Researcher: The target is an RloB domain-containing protein from Streptosporangiaceae, possibly just one domain of it: MTVGMLLSFRTANRRRNLDDYDESDEVWCVLDTELDSNLTGRMLAKAGGKVRLALSTPCFDFWLLLHHKDHRAPFQAAGDAEKALKCVLPGWSKGNTRFADFRDGVDDACRRAKAADPEGENHMRNPSTSVWRLVESIQASAKA

The starting nanobody, numbered sequentially along its chain, is: EVQLVESGGGLVQAGGSLRLSCVASGIIRYNRLMAWYRQPPGNERDWVATILGSLTFYADSVKGRFTVSRDNAKNTLYLQMNSLEPEDTATYYCWDYYDFIWGQGTLVTVSS

Modelled complex:
């Protein structure tokens, strides 16, 4: 059984309250690969054509870590990303994730993630994350 | 903008072979995540195969009979289908996870 969790949430596109116009919502799933290519393949099979995907290898904790540190070395296991994050944020836990701890680091996280995987396509690269694509989608919706 | 066009479908007898092609209008990069899906008549789209870089994944029902591959120089994704069965009858779709788009589909009919 995987110790990591499938983390999914939805992001609504900005709805236009213009006369006869209404945009469709975007739905995103934020998923961990956990360094497991078979699990990742099965997740991709289920998601095709239904939701947009933001994948993190080994897990979302790596995306969070990039807000504070430009980490490039491969992780041995998914739990090691969580440990690395706790080292930079000793008070952090999955049940105690505060926006203030990450707010000022979002641009750095995106830049660091893109530097390692410019298109957000190399989902099994250890480490990697395409969560920056979700962030850009949210930012593009806000400008519209 | 990426556009996907499937081809190679047709009528084939059980036990036969067919190769489907999906031509992309953009650059197919090494790591671009793409897949084949199929929609049997009156049913939902079912996953067939996925290619992620050098990794390939297959539905249990097609393992050993189907092979997904790509030619980046031709921006083309392939599905080689061997030992076809009537249950393989479906419209086959190419899917691009990066741009979140489907092709228009190509019909494969496998007769008994």
């Amino acid at each position: 059984m995987t110790v990591g969790m499938l983390l999914s949430f939805r992001t609504a596109n900005r709805r236009r309250n213009l006369d006869d116009y209404d945009e469709s919502d975007e739905v995103w799933c934020v998923l961990d690969t956990e360094l497991d290519s078979n699990l990742t393949g099965r997740m991709l099979a289920k998601a095709g054509g239904k939701v947009r995907l933001a994948l993190s290898t080994p897990c979302f904790d790596f995306w969070l870590l990039l807000h504070h540190k430009d980490h490039r070395a491969p992780f041995q296991a998914a739990g090691d990303a969580e440990k690395a994050l706790k080292c930079v944020l000793p008070g952090w836990s999955k049940g105690n994730t505060r926006f203030a701890d990450f707010r000022d680091g979002v641009d750095d996280a995106c830049r660091r993630a893109k530097a390692a995987d410019p298109e957000g396509e190399n989902h099994m690269r250890n480490p990697s994350t395409s969560v920056w694509r979700l962030v850009e989608s949210i930012q593009a919706s806000a400008k519209a | 903008e990426v556009q996907l066009v499937e081809s190679g479908g047709g009528l084939v007898q059980a036990g036969g072979s067919l190769r489907l092609s999906c031509v992309a209008s953009g650059i197919i990069r090494y790591n671009r995540l793409m897949a084949w899906y199929r929609q049997p008549p009156g049913n939902e789209r079912d996953w067939v195969a996925t290619i992620l870089g050098s990794l390939t994944f297959y539905a249990d029902s097609v393992k050993g009979r189907f092979t997904v591959s790509r030619d980046n120089a031709k921006n083309t994704l392939y599905l080689q289908m061997n030992s076809l069965e009537p249950e393989d009858t479906a419209t086959y779709y190419c899917w691009d996870y990066y741009d979140f788009i489907w092709g228009q589909g190509t019909l494969v009919t496998v007769s008994s």

Modeller: Every structure here, and every gain, loss or tie in binding, is a computational estimate rather than a measurement.

Researcher: Is Tyr97→Val, in CDR3, predicted to make the nanobody a weaker binder?

Modeller: Yes, weaker. Tyr97 rests against the target's helical Leu44 and hydrogen-bonds to its backbone. Valine is shorter and has no hydroxyl, so it probably cannot do both jobs, though the mutant's placement is too uncertain to show this.

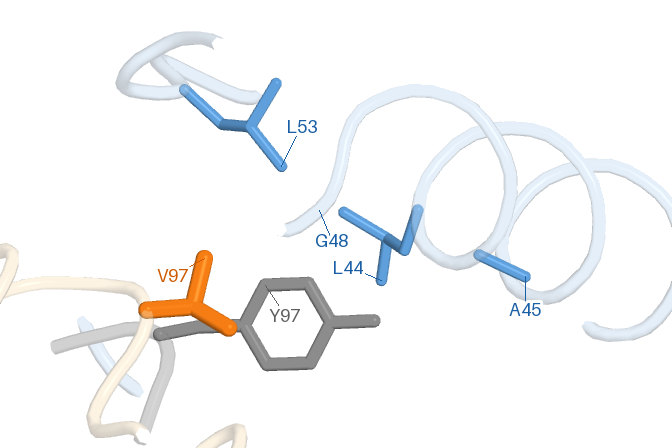
Tyr97→Val near the target's Leu44, Ala45, Gly48 and Leu53, with the old side chain gray, the new one orange and target residues blue. Here and below, any dashes link polar atoms that lie close in one sampled model; the text goes by what most predictions agree on, which may be fewer bonds.

Researcher: How would you classify the predicted effect of Arg29→Asp + Arg32→Gln + Phe57→Val on binding?

Modeller: Greatly decreased. The two CDR1 arginines form salt bridges with the target's acidic loop, Arg29 to Glu119 and Glu121, and Arg32 to Glu121. Phe57 in CDR2 covers the target's Ser37 and Gly41. Charge reversal, charge removal and a lost ring could all contribute, and no dependable complex emerges.

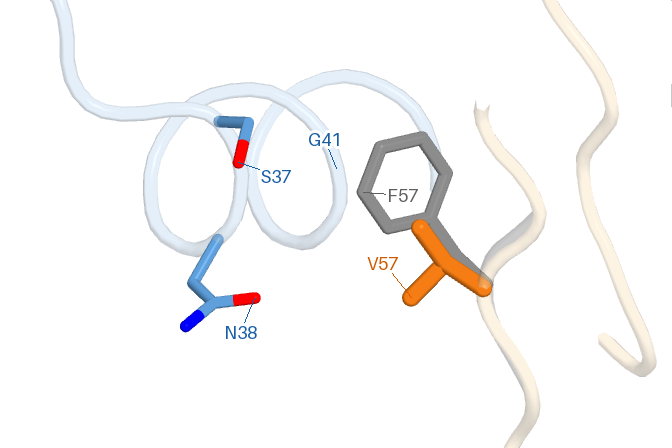
Phe57→Val, overlaid on the earlier pose, beside the target's Ser37, Asn38 and Gly41.

Researcher: Does Tyr98→Pro, in CDR3, undermine what the running best does well?

Modeller: Yes, it is predicted to. Tyr98 hydrogen-bonds to the target's Glu119, lies against Glu121 and Arg133, and bonds to Arg133 through its own backbone. The mutant cannot be placed reliably. Proline lacks tyrosine's reach and may also bend the loop.

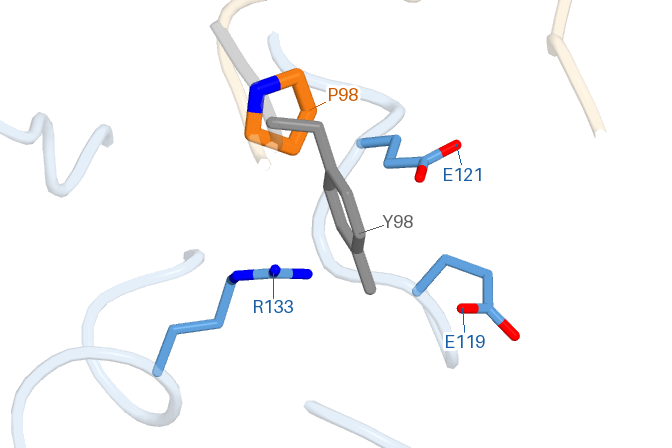
Tyr98→Pro with the target's Glu119, Glu121 and Arg133.

Researcher: Is Leu33→Tyr + Leu55→Pro + Trp95→Leu expected to bind more strongly than the running best, or more weakly?

Modeller: More weakly, with an uncertain binding mode. Leu33 in CDR1 meets the target's Leu44, Leu55 in CDR2 grazes Ser37 and Met124, and Trp95 in CDR3 covers Gly48 and Gly49. Glycines leave backbone exposed for a flat ring to lie on, so losing tryptophan may hurt, but the three effects cannot be separated.

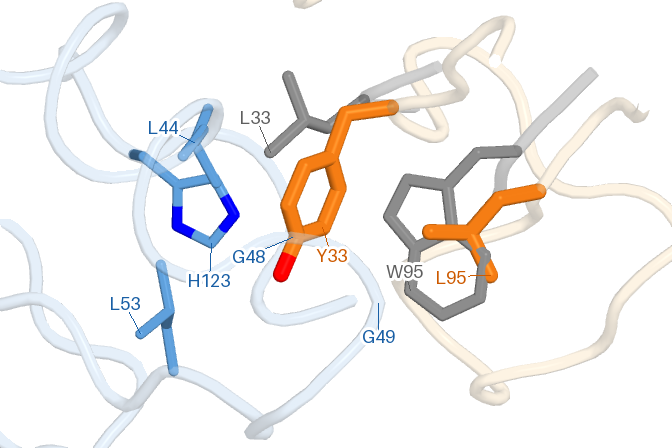
Leu33→Tyr and Trp95→Leu among the target's Leu44, Gly48, Gly49, Leu53 and His123.

Researcher: Does Tyr98→His weaken predicted binding?

Modeller: No, it is about the same. Histidine loses the hydrogen bond to the target's Glu119 but keeps the contacts with Glu121 and Arg133, including the backbone bond. The binder's Arg32 and Trp102 also give up some contact. The tyrosine hydroxyl therefore seems dispensable, and the starting design remains the running best.

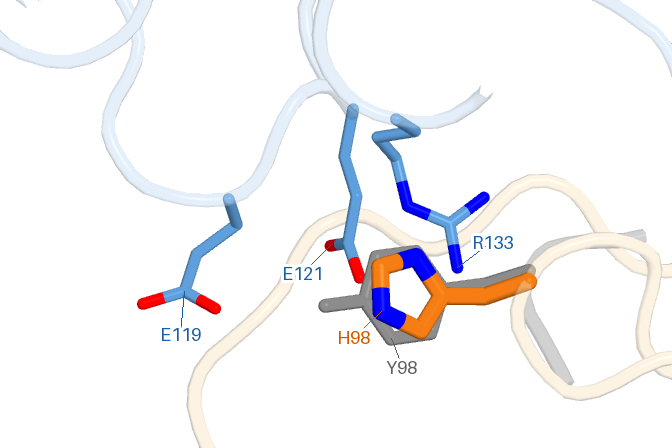
Tyr98→His beside the target's Glu119, Glu121 and Arg133.

Researcher: With Leu33→Asp, is binding increased, decreased or unchanged?

Modeller: Decreased, in the prediction. Leu33 makes a hydrophobic contact with the target's Leu44. Aspartate would put a negative charge against that leucine and near Glu121, a likely penalty, although the mutant's pose is unresolved.

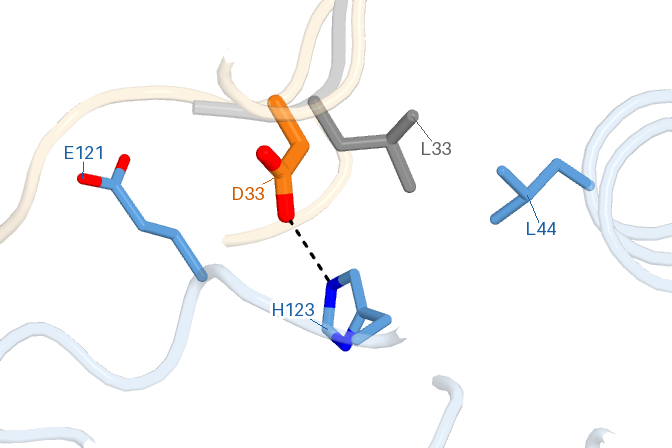
Leu33→Asp near the target's Leu44, Glu121 and His123.

Researcher: Does Tyr98→Arg undercut the running best?

Modeller: No, it builds on it, with stronger predicted binding. Arginine keeps the backbone bond to the target's Arg133 and replaces tyrosine's hydrogen bond with salt bridges to Glu119 and Glu121. These apparently outweigh the nearby positive charge of Arg133, along with the bonds lost from the binder's Arg29 and Arg32 to Glu121 and from its Tyr37 to Ala45. Arg98 is carried forward.

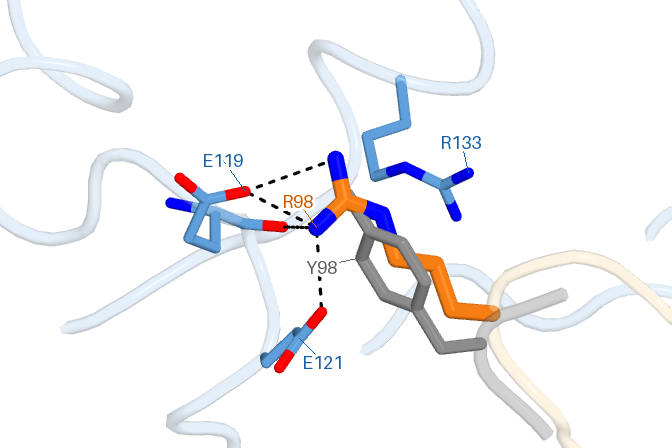
Tyr98→Arg among the target's Glu119, Glu121 and Arg133.

Researcher: Which better describes Phe100→Pro, in CDR3: a stronger binder or a weaker one?

Modeller: A weaker one, as modelled. Phe100 spreads across the target's Gly49, Lys50, Val51 and Arg52, where a loop runs into a strand. Proline offers much less surface and constrains the backbone. Either could matter, since the new arrangement is uncertain.

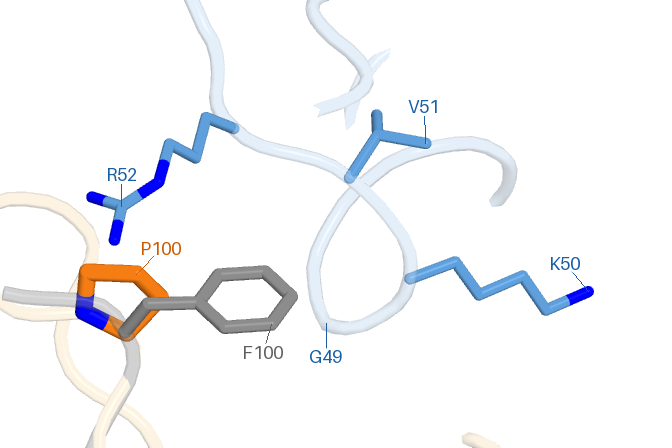
Phe100→Pro beside the target's Gly49, Lys50, Val51 and Arg52.

Researcher: Would Tyr97→Gly + Arg98→Pro + Phe100→Asp make a weaker binder?

Modeller: Yes, far weaker by prediction, with no trustworthy pose. CDR3 gives up the tyrosine that bonds to the target's Leu44, the arginine that pairs with both glutamates, and the ring covering Gly49 through Arg52. Their shares of the loss are unknown.

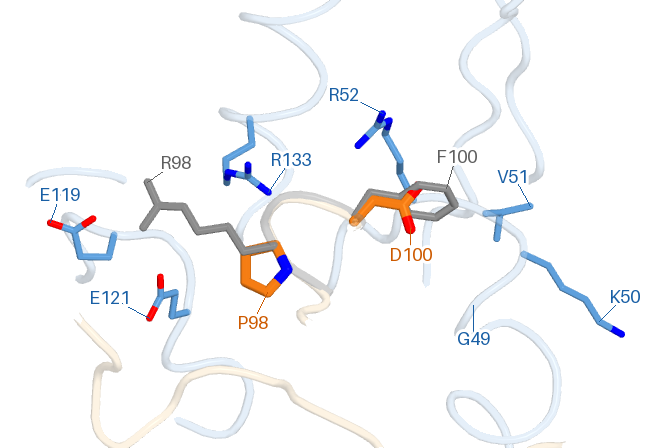
Arg98→Pro and Phe100→Asp, overlaid on the earlier pose, with the target's Gly49 through Arg52, Glu119, Glu121 and Arg133.

Researcher: How does Arg32→Tyr affect predicted binding?

Modeller: It is essentially unchanged. The salt bridge to the target's Glu121 gives way to a hydrogen bond from the binder's backbone, and framework Tyr37 gains contact with the target's Gly48. Position 32 seems not to need its charge, perhaps because Arg98 also reaches Glu121. The running best keeps Arg32.

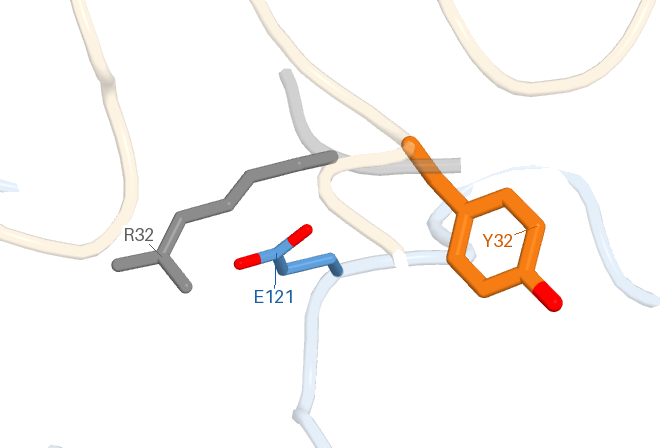
Arg32→Tyr next to the target's Glu121.

Researcher: Does Phe57→Trp compromise what the running best does well?

Modeller: No, it is predicted to improve on it greatly. Phenylalanine simply lies on the target's Ser37 and Gly41. Tryptophan extends along that helix from Gly41 to Leu44 and hydrogen-bonds with Ser37, including its backbone. A larger ring with an NH donor plausibly suits this surface. The binder's Tyr37 also regains its bond to Ala45 and Leu55 settles against Met124, while Arg98 loses some contact with Glu119. This becomes the running best.

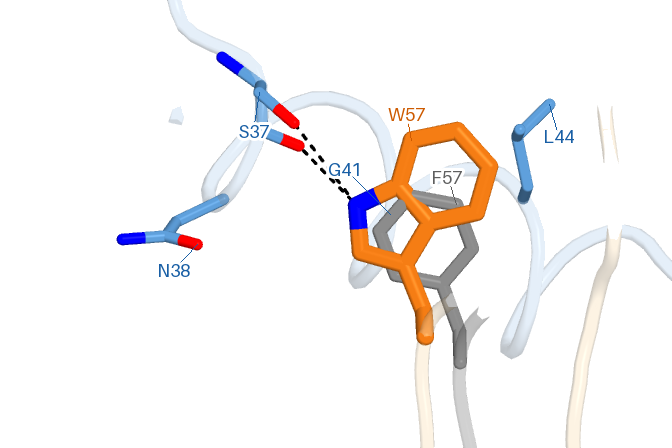
Phe57→Trp with the target's Ser37, Asn38, Gly41 and Leu44.

Researcher: Is the Leu55→Trp mutant stronger than that, or weaker?

Modeller: Weaker, according to the prediction. Leucine contacts the target's Met124, and tryptophan keeps that contact while adding Ser37. The contacts do not explain the decline.

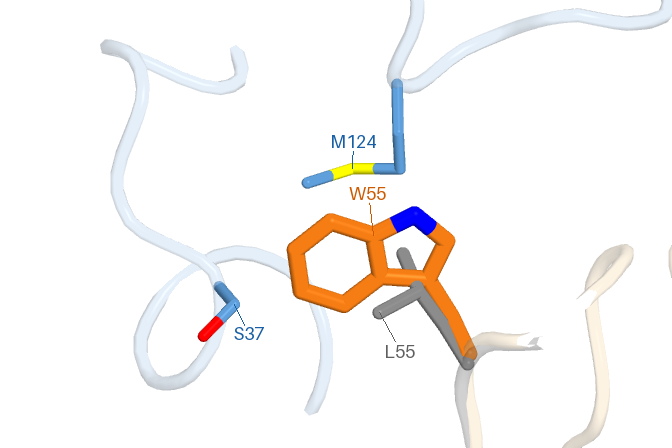
Leu55→Trp beside the target's Ser37 and Met124.

Researcher: Is Thr50→Tyr + Trp57→Tyr + Phe100→Asp expected to weaken binding?

Modeller: Yes, severely. Thr50 in CDR2 only brushes the target's Leu44, and tyrosine might crowd that spot. The mutant also replaces the tryptophan bonded to Ser37 and swaps a broad ring at 100 for a small charged group. With no reliable complex, none can be singled out.

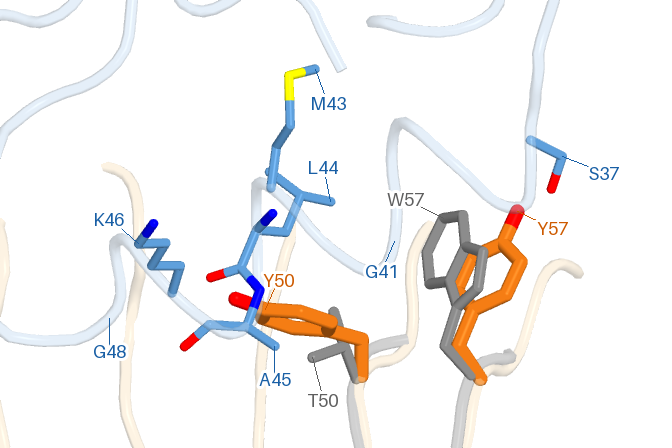
Trp57→Tyr and Thr50→Tyr, overlaid on the earlier pose, near the target's Ser37, Gly41, Leu44, Ala45 and Gly48.

Researcher: How would you classify predicted binding for Arg32→Gln + Leu55→Trp + Asp99→Tyr?

Modeller: Increased, and all three are carried forward. Gln32 loses the salt bridge and only skims the target's Glu121. Trp55 again meets Ser37 and Met124. Position 99 in CDR3 stays peripheral, trading a faint contact with Arg52 for one with Glu119.

Elsewhere, the binder's Leu33 shifts from His123 to Glu121, and its Tyr37 and Thr50 engage Leu44, while Tyr97 leaves Leu53 and Arg98 loses its bridge to Glu121. Since Trp55 alone is unfavorable, the gain seems to depend on one or both of the other substitutions, possibly through this small rearrangement.

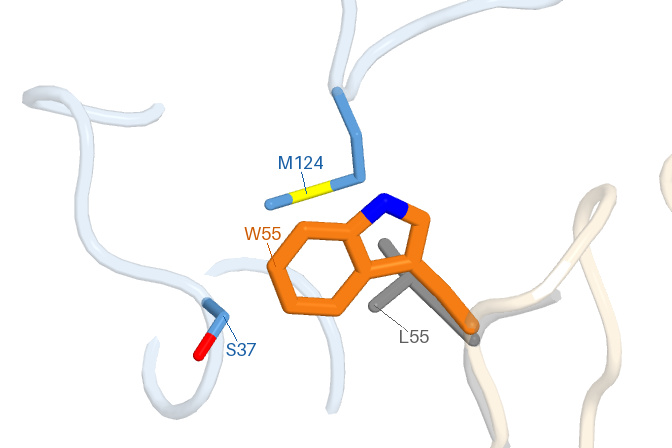
Leu55→Trp with the target's Ser37 and Met124.

Researcher: Does Phe100→Leu undermine the running best?

Modeller: Yes, predicted binding falls. Phenylalanine here spans the target's Lys50, Val51 and Arg52, whereas leucine keeps only Arg52. Together with the proline result, this suggests that the site needs a broad ring and that hydrophobicity alone is insufficient.

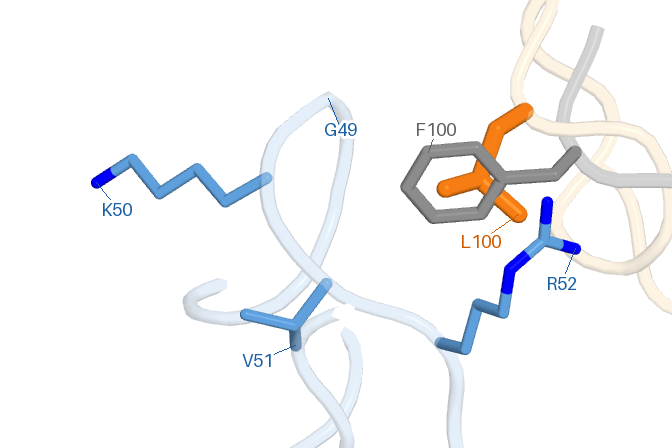
Phe100→Leu near the target's Gly49, Lys50, Val51 and Arg52.

Researcher: Is Leu52→Ile, in CDR2, modelled as a stronger binder or a weaker one?

Modeller: A much weaker one. Leucine fits against the target's loop at Asn122, His123 and Met124, but isoleucine retains only His123. The binder's Tyr37 and Thr50 lose their hold on Leu44, and its Leu33 leaves Glu121. New contacts from Tyr97 to the target's Leu53 and His123 do not compensate. Branching closer to the backbone probably spoils a close fit.

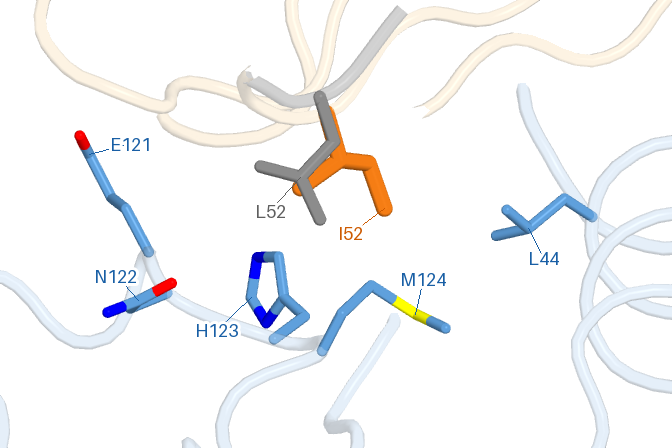
Leu52→Ile among the target's Leu44, Glu121, Asn122, His123 and Met124.

Researcher: Does Asn31→Leu, in CDR1, make a weaker binder?

Modeller: No, predicted binding is about level. Both side chains have only glancing contact with the target's Glu121, so there is probably little to gain or lose. Asn31 stays.

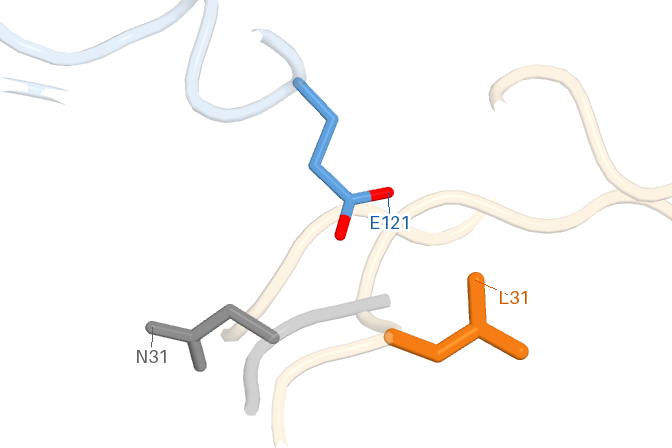
Asn31→Leu, with the old binder overlaid on the new pose, near the target's Glu121.

Researcher: Is binding increased, decreased or unchanged by Tyr97→Leu?

Modeller: Sharply decreased in the prediction, and the pose becomes uncertain. Like valine, leucine cannot replace tyrosine's hydrogen bond to the backbone of the target's Leu44. The ring, the hydroxyl or both appear to matter.

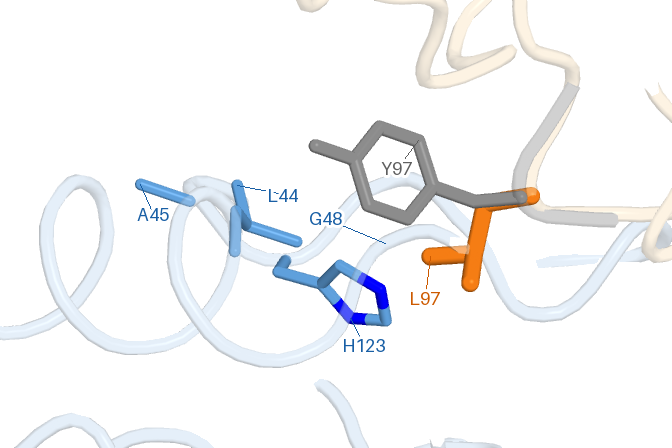
Tyr97→Leu, overlaid on the earlier pose, with the target's Leu44, Ala45, Gly48 and His123.

Researcher: Which design is best overall?

Modeller: The one carrying Arg32→Gln + Leu55→Trp + Phe57→Trp + Tyr98→Arg + Asp99→Tyr. It has a confidently modelled interface and is predicted to bind far better than the start: EVQLVESGGGLVQAGGSLRLSCVASGIIRYNQLMAWYRQPPGNERDWVATILGSWTWYADSVKGRFTVSRDNAKNTLYLQMNSLEPEDTATYYCWDYRYFIWGQGTLVTVSS

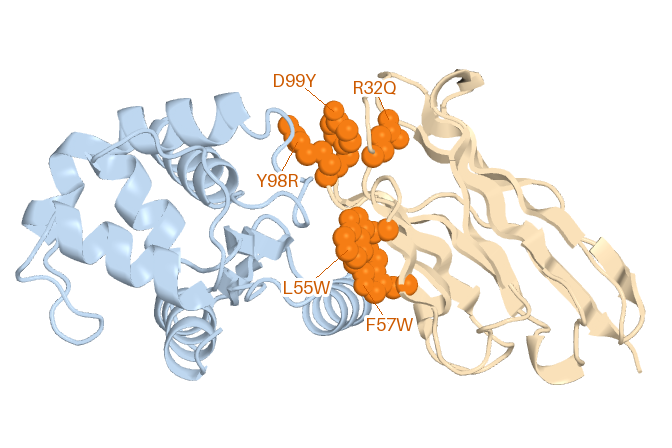
The final complex, with the target pale blue, the binder pale orange and side chains that differ from the start as orange spheres.

Researcher: What does this target want from a binder?

Modeller: The predictions favor aromatics that can also hydrogen-bond along the target's helix from Ser37 to Ala45: the binder's Trp57 and Tyr97, supported by its framework Tyr37. They favor Phe100 across the target's Lys50 to Arg52, and leucines at binder positions 33 and 52, against Leu44 and the His123 loop respectively. Trp95 and Trp102 cover the target's Gly48 and Gly49, though neither is tested alone.

At the target's Glu119 and Glu121, they favor arginine at binder position 98, with Arg29 supplying another salt bridge. Positions 31 and 32 look more tolerant, and Trp55 is favored only in combination with Gln32 and Tyr99.

They disfavor aliphatic replacements at 97 or 100, proline at 98 or 100, aspartate at 33, and even isoleucine in place of leucine at 52.